# Designing a minibinder for a Culicoides fatty acid-binding protein

The target was the muscle fatty acid-binding protein from Culicoides.

Target sequence: MAVWEGKKYKLSDSSNFEEYMKELGVGFLTRKVGNSTYPTVELVKNDDGSFTLNTLSTFKNTSIKFKPGEEFDEETVDGRKVKSVCTFEGENKLVHDQKGDKPTQIVREFKEDEMTAVMTVNNVVCTRTYKLAA

Starting minibinder: SLEEEIETLKNILKLLRVLLKAIKKEPLSDNEVIEFFQIAEILKKKHPKFKNIIERRKEFIRKKIEEMDAKQ

Computed backbone of the complex, before any changes:
């Protein structure tokens, strides 16, 4: 059983998220809401070997379902409709590539008490740290 | 308790004021938008039976934000 199974991680710290959103072309009001939103992330292994990544917040909920290495259609939280691929490095590091005109990568490393998301678009790197939620 | 009921009514009024401004096509401030989503979540958690209505109103405001952002 992987360290993340049955756990939820809530955002506690964020670095450079405003610049990340600007680089993606996210508008002013949406960026203000984004900076005031503290999502909860959950990764679930489904019975058929696929995975579901849930991101829940006061602003917007998203859910993606994927099989590692297989391309899928995704509408990103900022509204882009892209082809994406998720792969694992070991059991606990999820590499999420969002293709398209502005390729982005979100690397989520799950640990028992925290999850760290490193999000990259062009030369902008954003780090968001989530703590295990009670 | 009566105190909890009063707080719920105050929260509903705050949501309705923002929704009314949006319906009248009045501009929304960043503070109004931020507060709207925070209060909507409080109401959803306290009153799960209203989840669907609250989510539809959140989507309405999300679309208004997109419209306002596009005019910038």
């Amino acid at each position: 059983m992987a360290v993340w199974e049955g756990k939820k991680y809530k955002l506690s710290d964020s670095s450079n998220f405003e610049e990340y959103m600007k680089e993606l072309g996210v508008g002013f009001l949406t960026r203000k809401v984004g900076n005031s939103t503290y999502p909860t992330v959950e990764l679930v292994k489904n019975d058929d070997g696929s995975f579901t990544l849930n991101t829940l917040s006061t602003f917007k909920n998203t859910s993606i379902k994927f099989k590692p290495g297989e391309e899928f259609d995704e509408e990103t939280v900022d509204g882009r409709k892209v082809k994406s691929v998720c792969t694992f490095e070991g059991e606990n590091k999820l590499v999420h590539d969002q293709k398209g005109d502005k390729p982005t990568q979100i690397v989520r490393e799950f640990k028992e008490d925290e999850m760290t998301a490193v999000m990259t678009v062009n030369n902008v790197v954003c780090t968001r740290t989530y703590k295990l939620a009670a | 308790s009566l105190e909890e009921e009063i707080e719920t009514l105050k929260n509903i009024l705050k949501l309705l004021r923002v929704l009314l401004k949006a319906i009248k096509k009045e501009p929304l401030s960043d503070n109004e938008v931020i507060e709207f989503f925070q209060i909507a979540e409080i109401l959803k958690k306290k009153h799960p039976k209203f989840k669907n209505i609250i989510e539809r109103r959140k989507e309405f405001i999300r679309k208004k934000i997109e419209e306002m952002d596009a005019k910038q």

All structures and binding outcomes here were predicted by computer, and none was measured in the lab.

## The polar contacts of binder helix 3

The first variant was D69N. Binder D69, in helix 3, lay against target G27 and L29 and hydrogen-bonded to the backbone of F28, L29 and T30, plus the T30 side chain. In terms of predicted binding, D69N was a big step backward from the parent, here the starting design. No reliable bound structure emerged. Those target residues begin a helix, where exposed backbone NH groups probably favor a charged carboxylate over a neutral amide.

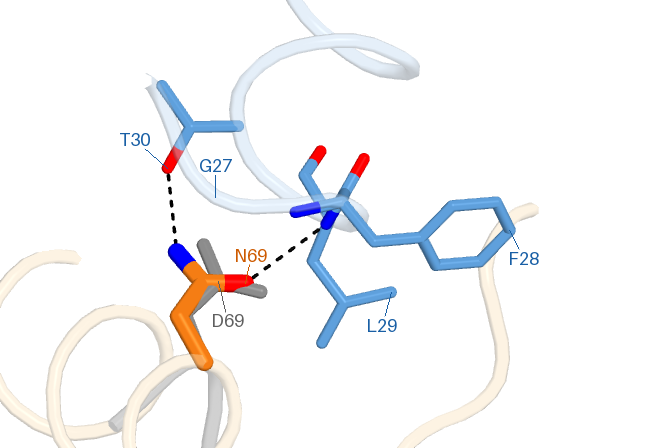
D69N beside target G27, F28, L29 and T30, with the old side chain in gray, the new one in orange and target residues in blue. Here and below, any dashes link polar atoms that lie close in one sampled model; only those that persist from model to model count as bonds in the text.

R62P replaced a helix 3 arginine that hydrogen-bonded to the backbone of target F59 and rested on F59 and K60. Relative to the parent, it seemed to strongly disfavor complex formation in the model. The binder had no clear placement. Proline cannot donate that bond and may also have bent the helix.

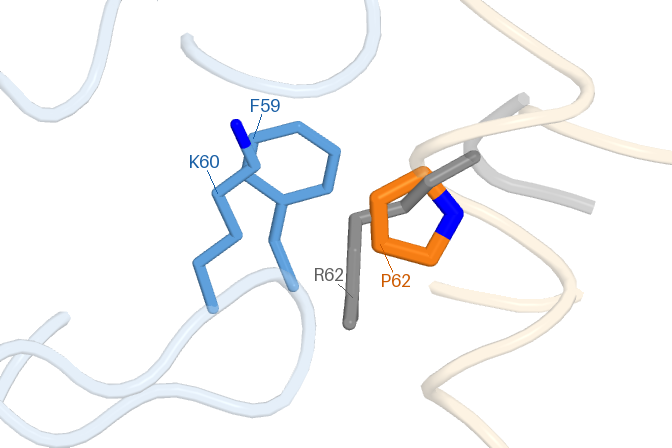
R62P with target F59 and K60.

D69L put leucine in place of the aspartate bonded to target F28 through T30. With it, the modelled complex seemed far more loosely bound. The docking became uncertain, likely because a hydrocarbon side chain cannot accept hydrogen bonds.

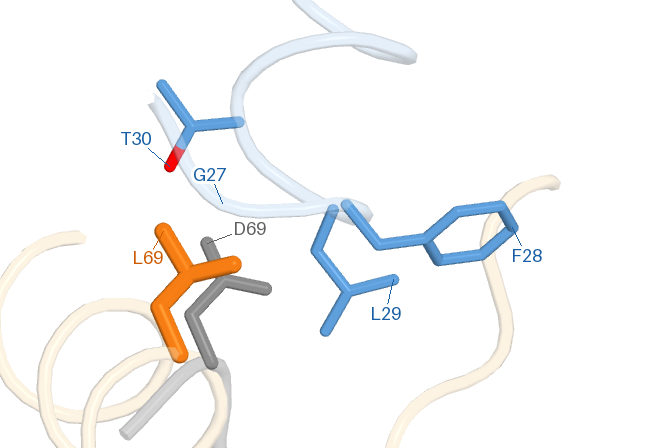
D69L, laid onto the parent's pose, with target G27 through T30.

R62N returned to the arginine on target F59 and K60. Honestly, this mutant looked like a major step backward in the prediction. It had no dependable pose. Asparagine can donate hydrogen bonds, but perhaps could not reach the target's loop.

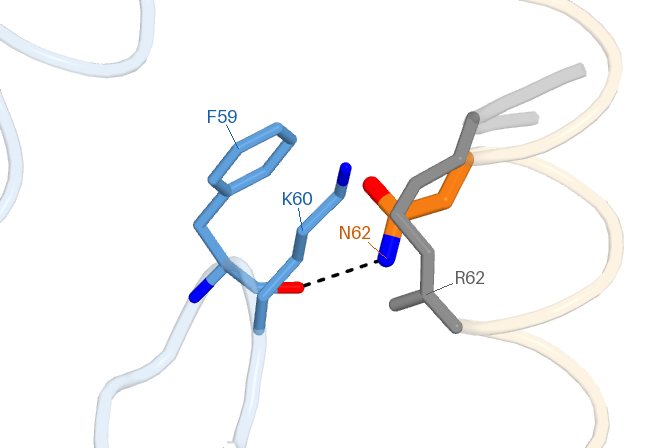
R62N with target F59 and K60.

K58L changed a helix 3 lysine that hydrogen-bonded to the backbone of target T58. When introduced into this binder, it severely impaired predicted binding. No convincing complex formed, suggesting that the lysine's amino tip helped fix the binder against this loop.

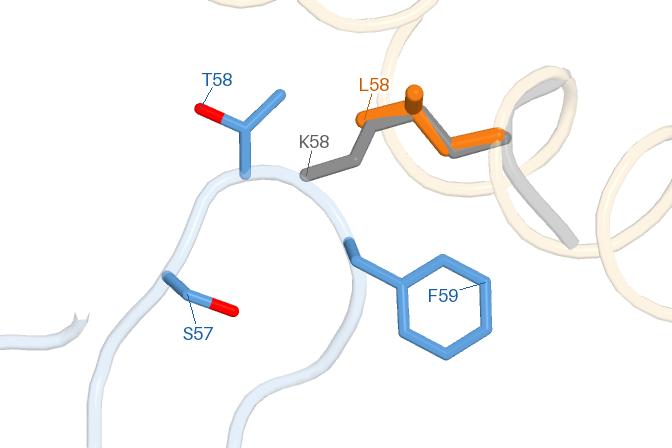
K58L with target S57, T58 and F59.

D69F set an aromatic ring where the aspartate had met target G27 through T30. Compared with the parent, it produced much looser predicted binding. The pose was unresolved, and extra nonpolar surface was apparently no substitute for the hydrogen bonds.

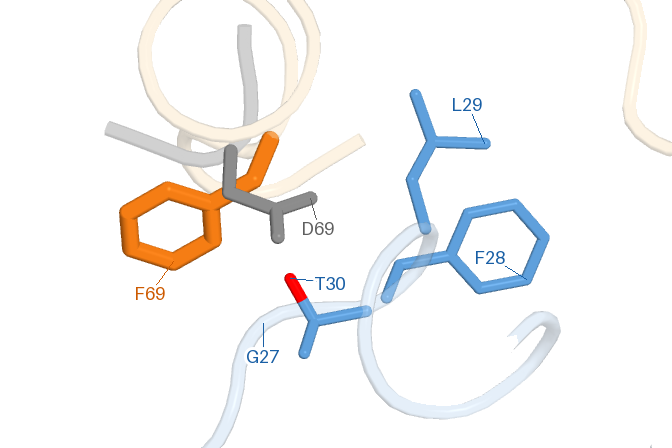
D69F with target G27 through T30.

R62A trimmed the arginine on target F59 and K60 to a methyl group. In terms of computed binding, this was a step backward from the parent. A62 still touched F59, and binder F37 picked up target V33, but the hydrogen bond and K60 contact were gone, which probably explained the loss.

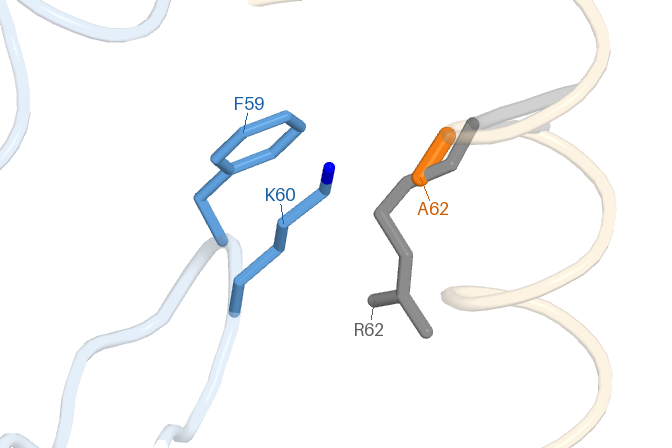
R62A with target F59 and K60.

## Binder helices 2 and 3 around target T58 and L29

E41G removed a helix 2 glutamate that leaned on target T58. Relative to the parent, it seemed to favor complex formation in the model, and it was carried forward. G41 only grazed T58, while binder D30 gained a contact with target F28. Glycine usually costs helix stability, so the glutamate may have been an awkward neighbor for the loop, though the contacts did not settle this.

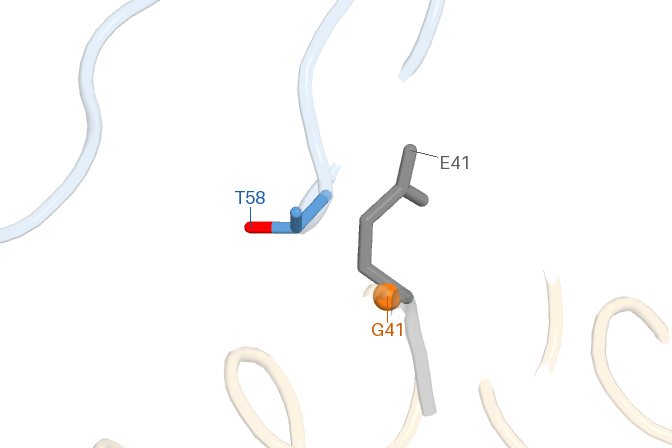
E41G with target T58.

I65T altered a helix 3 isoleucine that packed against target L29. With it, the predicted complex seemed much more loosely bound than the new parent. T65 still reached L29 and binder V33 joined it there, while binder D30 lost target F28. A smaller, more polar side chain probably made a poorer partner for leucine.

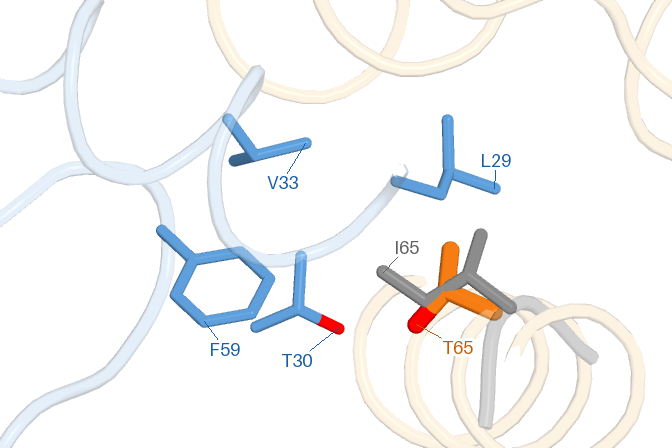
I65T with target L29, T30, V33 and F59.

D69A cut back the aspartate that bonded to target F28, L29 and T30. Honestly, the mutant looked like a large setback for predicted binding. The model could not place it with confidence. Since even a small side chain fared badly, the missing carboxylate seemed to matter more than crowding.

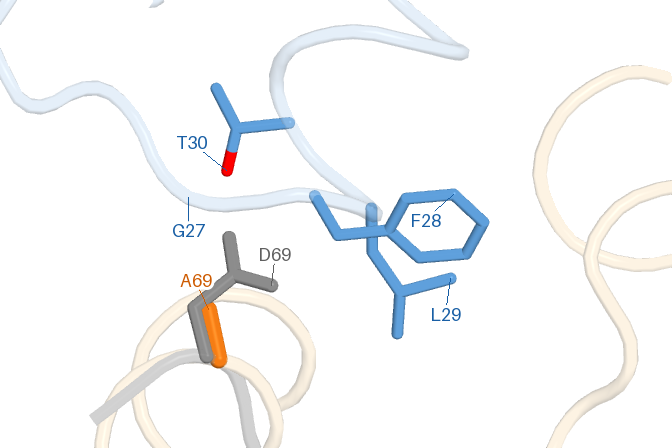
D69A with target G27 through T30.

F37Q replaced the helix 2 phenylalanine that, in the parent, contacted target V33, T58 and F59. In this binder, it sharply impaired modelled binding. No trustworthy pose remained. The ring had bridged the target's helix and loop, a largely hydrophobic job that a flexible, polar glutamine likely could not do.

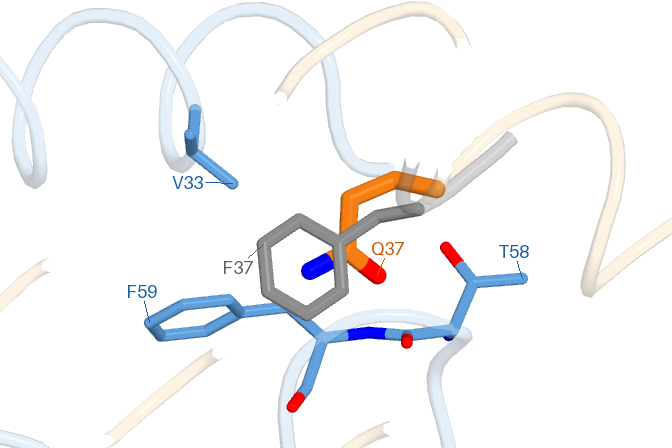
F37Q with target V33, T58 and F59.

I65G stripped away the side chain resting on target L29. Compared with the parent, it produced far looser predicted binding. The binder's position became uncertain. Together with I65T, this pointed to a need for nonpolar bulk, and glycine may also have weakened helix 3.

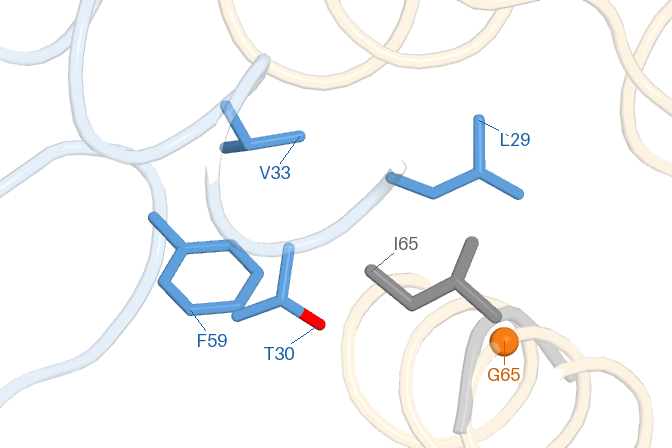
I65G, laid onto the parent's pose, with target L29, T30, V33 and F59.

## Binder positions 62 and 69

R62A came up again, now alongside G41, removing the arginine that held target F59 and K60. In terms of predicted binding, it was a long step backward from the parent. A62 kept an F59 contact, and binder E66 formed a salt bridge with target K60. That ion pair apparently could not make up for the arginine.

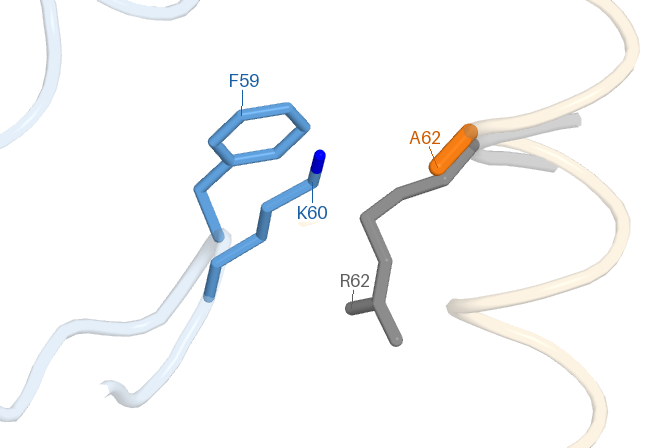
R62A with target F59 and K60.

D69L was also repeated in the G41 background, replacing the aspartate at target G27 through T30. Relative to the parent, it seemed to heavily disfavor the computed complex. Again there was no credible pose, presumably because leucine left the target's backbone without a bonding partner.

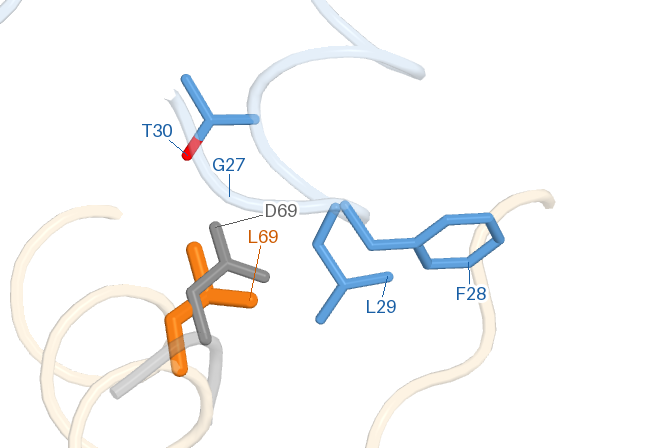
D69L, laid onto the parent's pose, with target G27 through T30.

R62K kept a positive charge at the position that contacted target F59 and K60. With it, the modelled complex seemed more loosely bound. K62 preserved the backbone hydrogen bond and the packing on F59 but missed K60, and binder F37 lost target T58. Charge and a hydrogen bond thus seemed insufficient without arginine's longer reach and broad, flat tip.

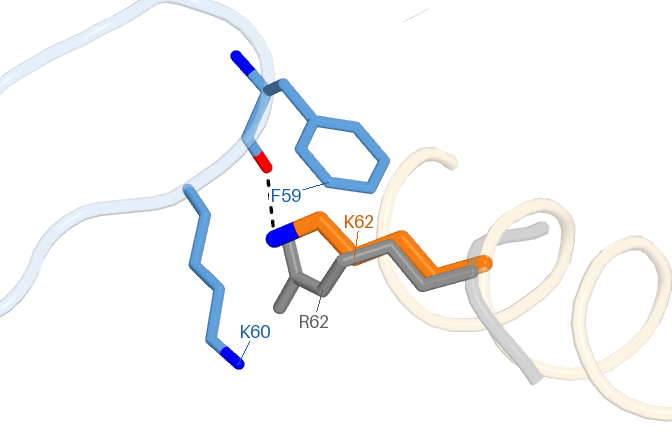
R62K with target F59 and K60.

## Around target L29 and F59

M68Q changed a methionine near the end of helix 3 that touched target L29. Honestly, this mutant looked like an improvement in predicted binding, and it became the parent. Q68 still met L29, and target F28 traded its contact with binder D30 for one with binder D69. A polar residue may have suited this edge of the interface, but the contacts offered no clear explanation.

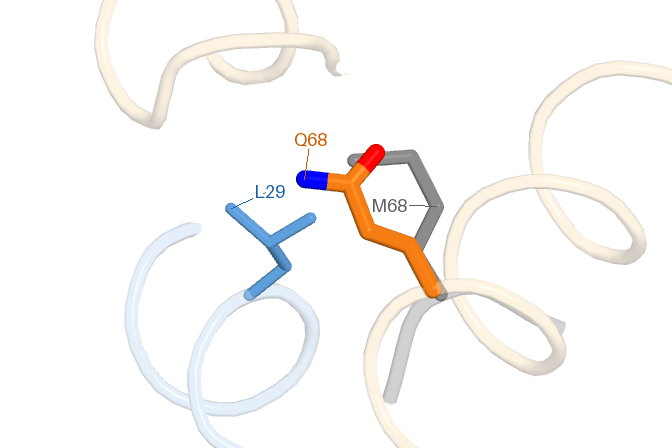
M68Q with target L29.

R62S placed a small hydroxyl group where arginine had bonded to target F59 and lain against K60. Introduced into the new parent, it impaired predicted binding. S62 hardly reached F59, and binder I65 lost its own contact with that ring. Serine was probably too short to engage the loop.

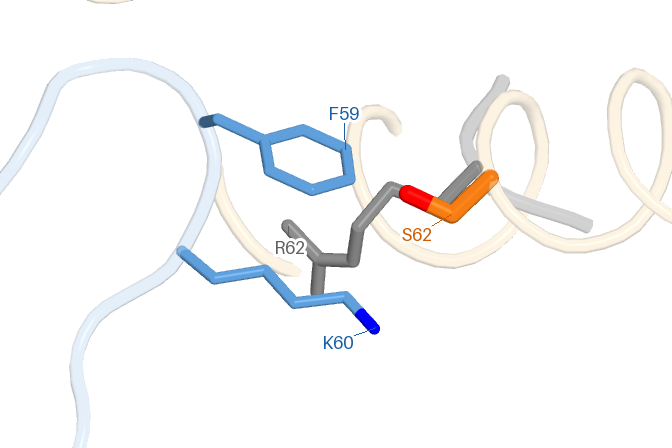
R62S with target F59 and K60.

V33A shrank binder V33, in helix 2, which packed against the target's own V33. Compared with the parent, it produced tighter predicted binding and was kept. A33 touched target L29 instead. Binder D30 regained target F28, while binder F37 added a backbone hydrogen bond to target T58 and binder K58 packed against that threonine. Binder I65 lost target F59, and binder D69 stopped packing on F28. The smaller side chain may have let helix 2 settle more snugly.

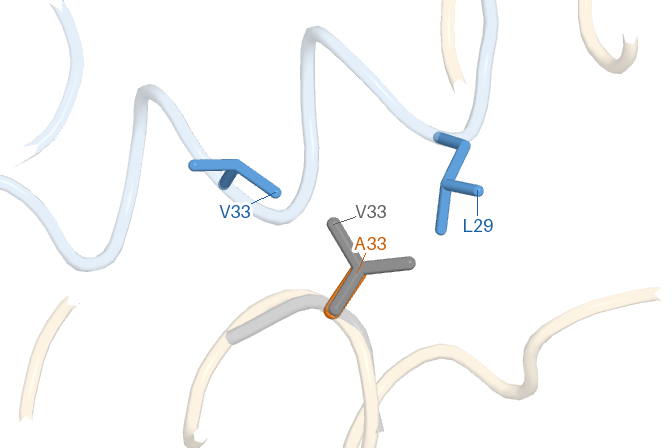
Binder V33A with target L29 and V33.

## What this target wants from a binder

The best design combined V33A, E41G and M68Q. It had a confidently modelled interface and was predicted to bind far better than the start.

Final sequence: SLEEEIETLKNILKLLRVLLKAIKKEPLSDNEAIEFFQIAGILKKKHPKFKNIIERRKEFIRKKIEEQDAKQ

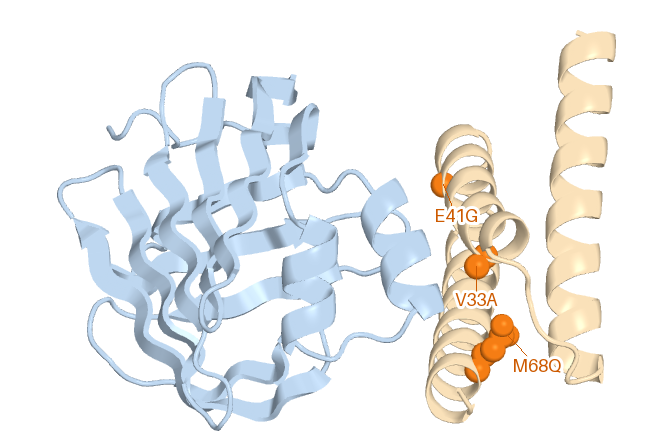
The final complex, with the target in pale blue, the binder in pale orange and side chains that differ from the start as orange spheres.

The predictions favored three polar anchors on binder helix 3: aspartate at 69 for the backbone of target F28 through T30, arginine at 62 for target F59 and K60, and lysine at 58 for the backbone of target T58. Even the conservative D69N and R62K lost ground, although leucine was the only alternative tried at 58.

They also favored substantial hydrophobic side chains at the center, with binder F37 spanning target V33, T58 and F59, and binder I65 against target L29 and T30. Binder D30 and I34 added contacts around target K32 but were never varied.

The modelled gains came beside these anchors, from small residues at binder positions 33 and 41 and a polar one at 68. By these predictions, a design should avoid shortening or neutralizing the polar anchors, swapping them for greasy residues, or making positions 37 and 65 small or polar.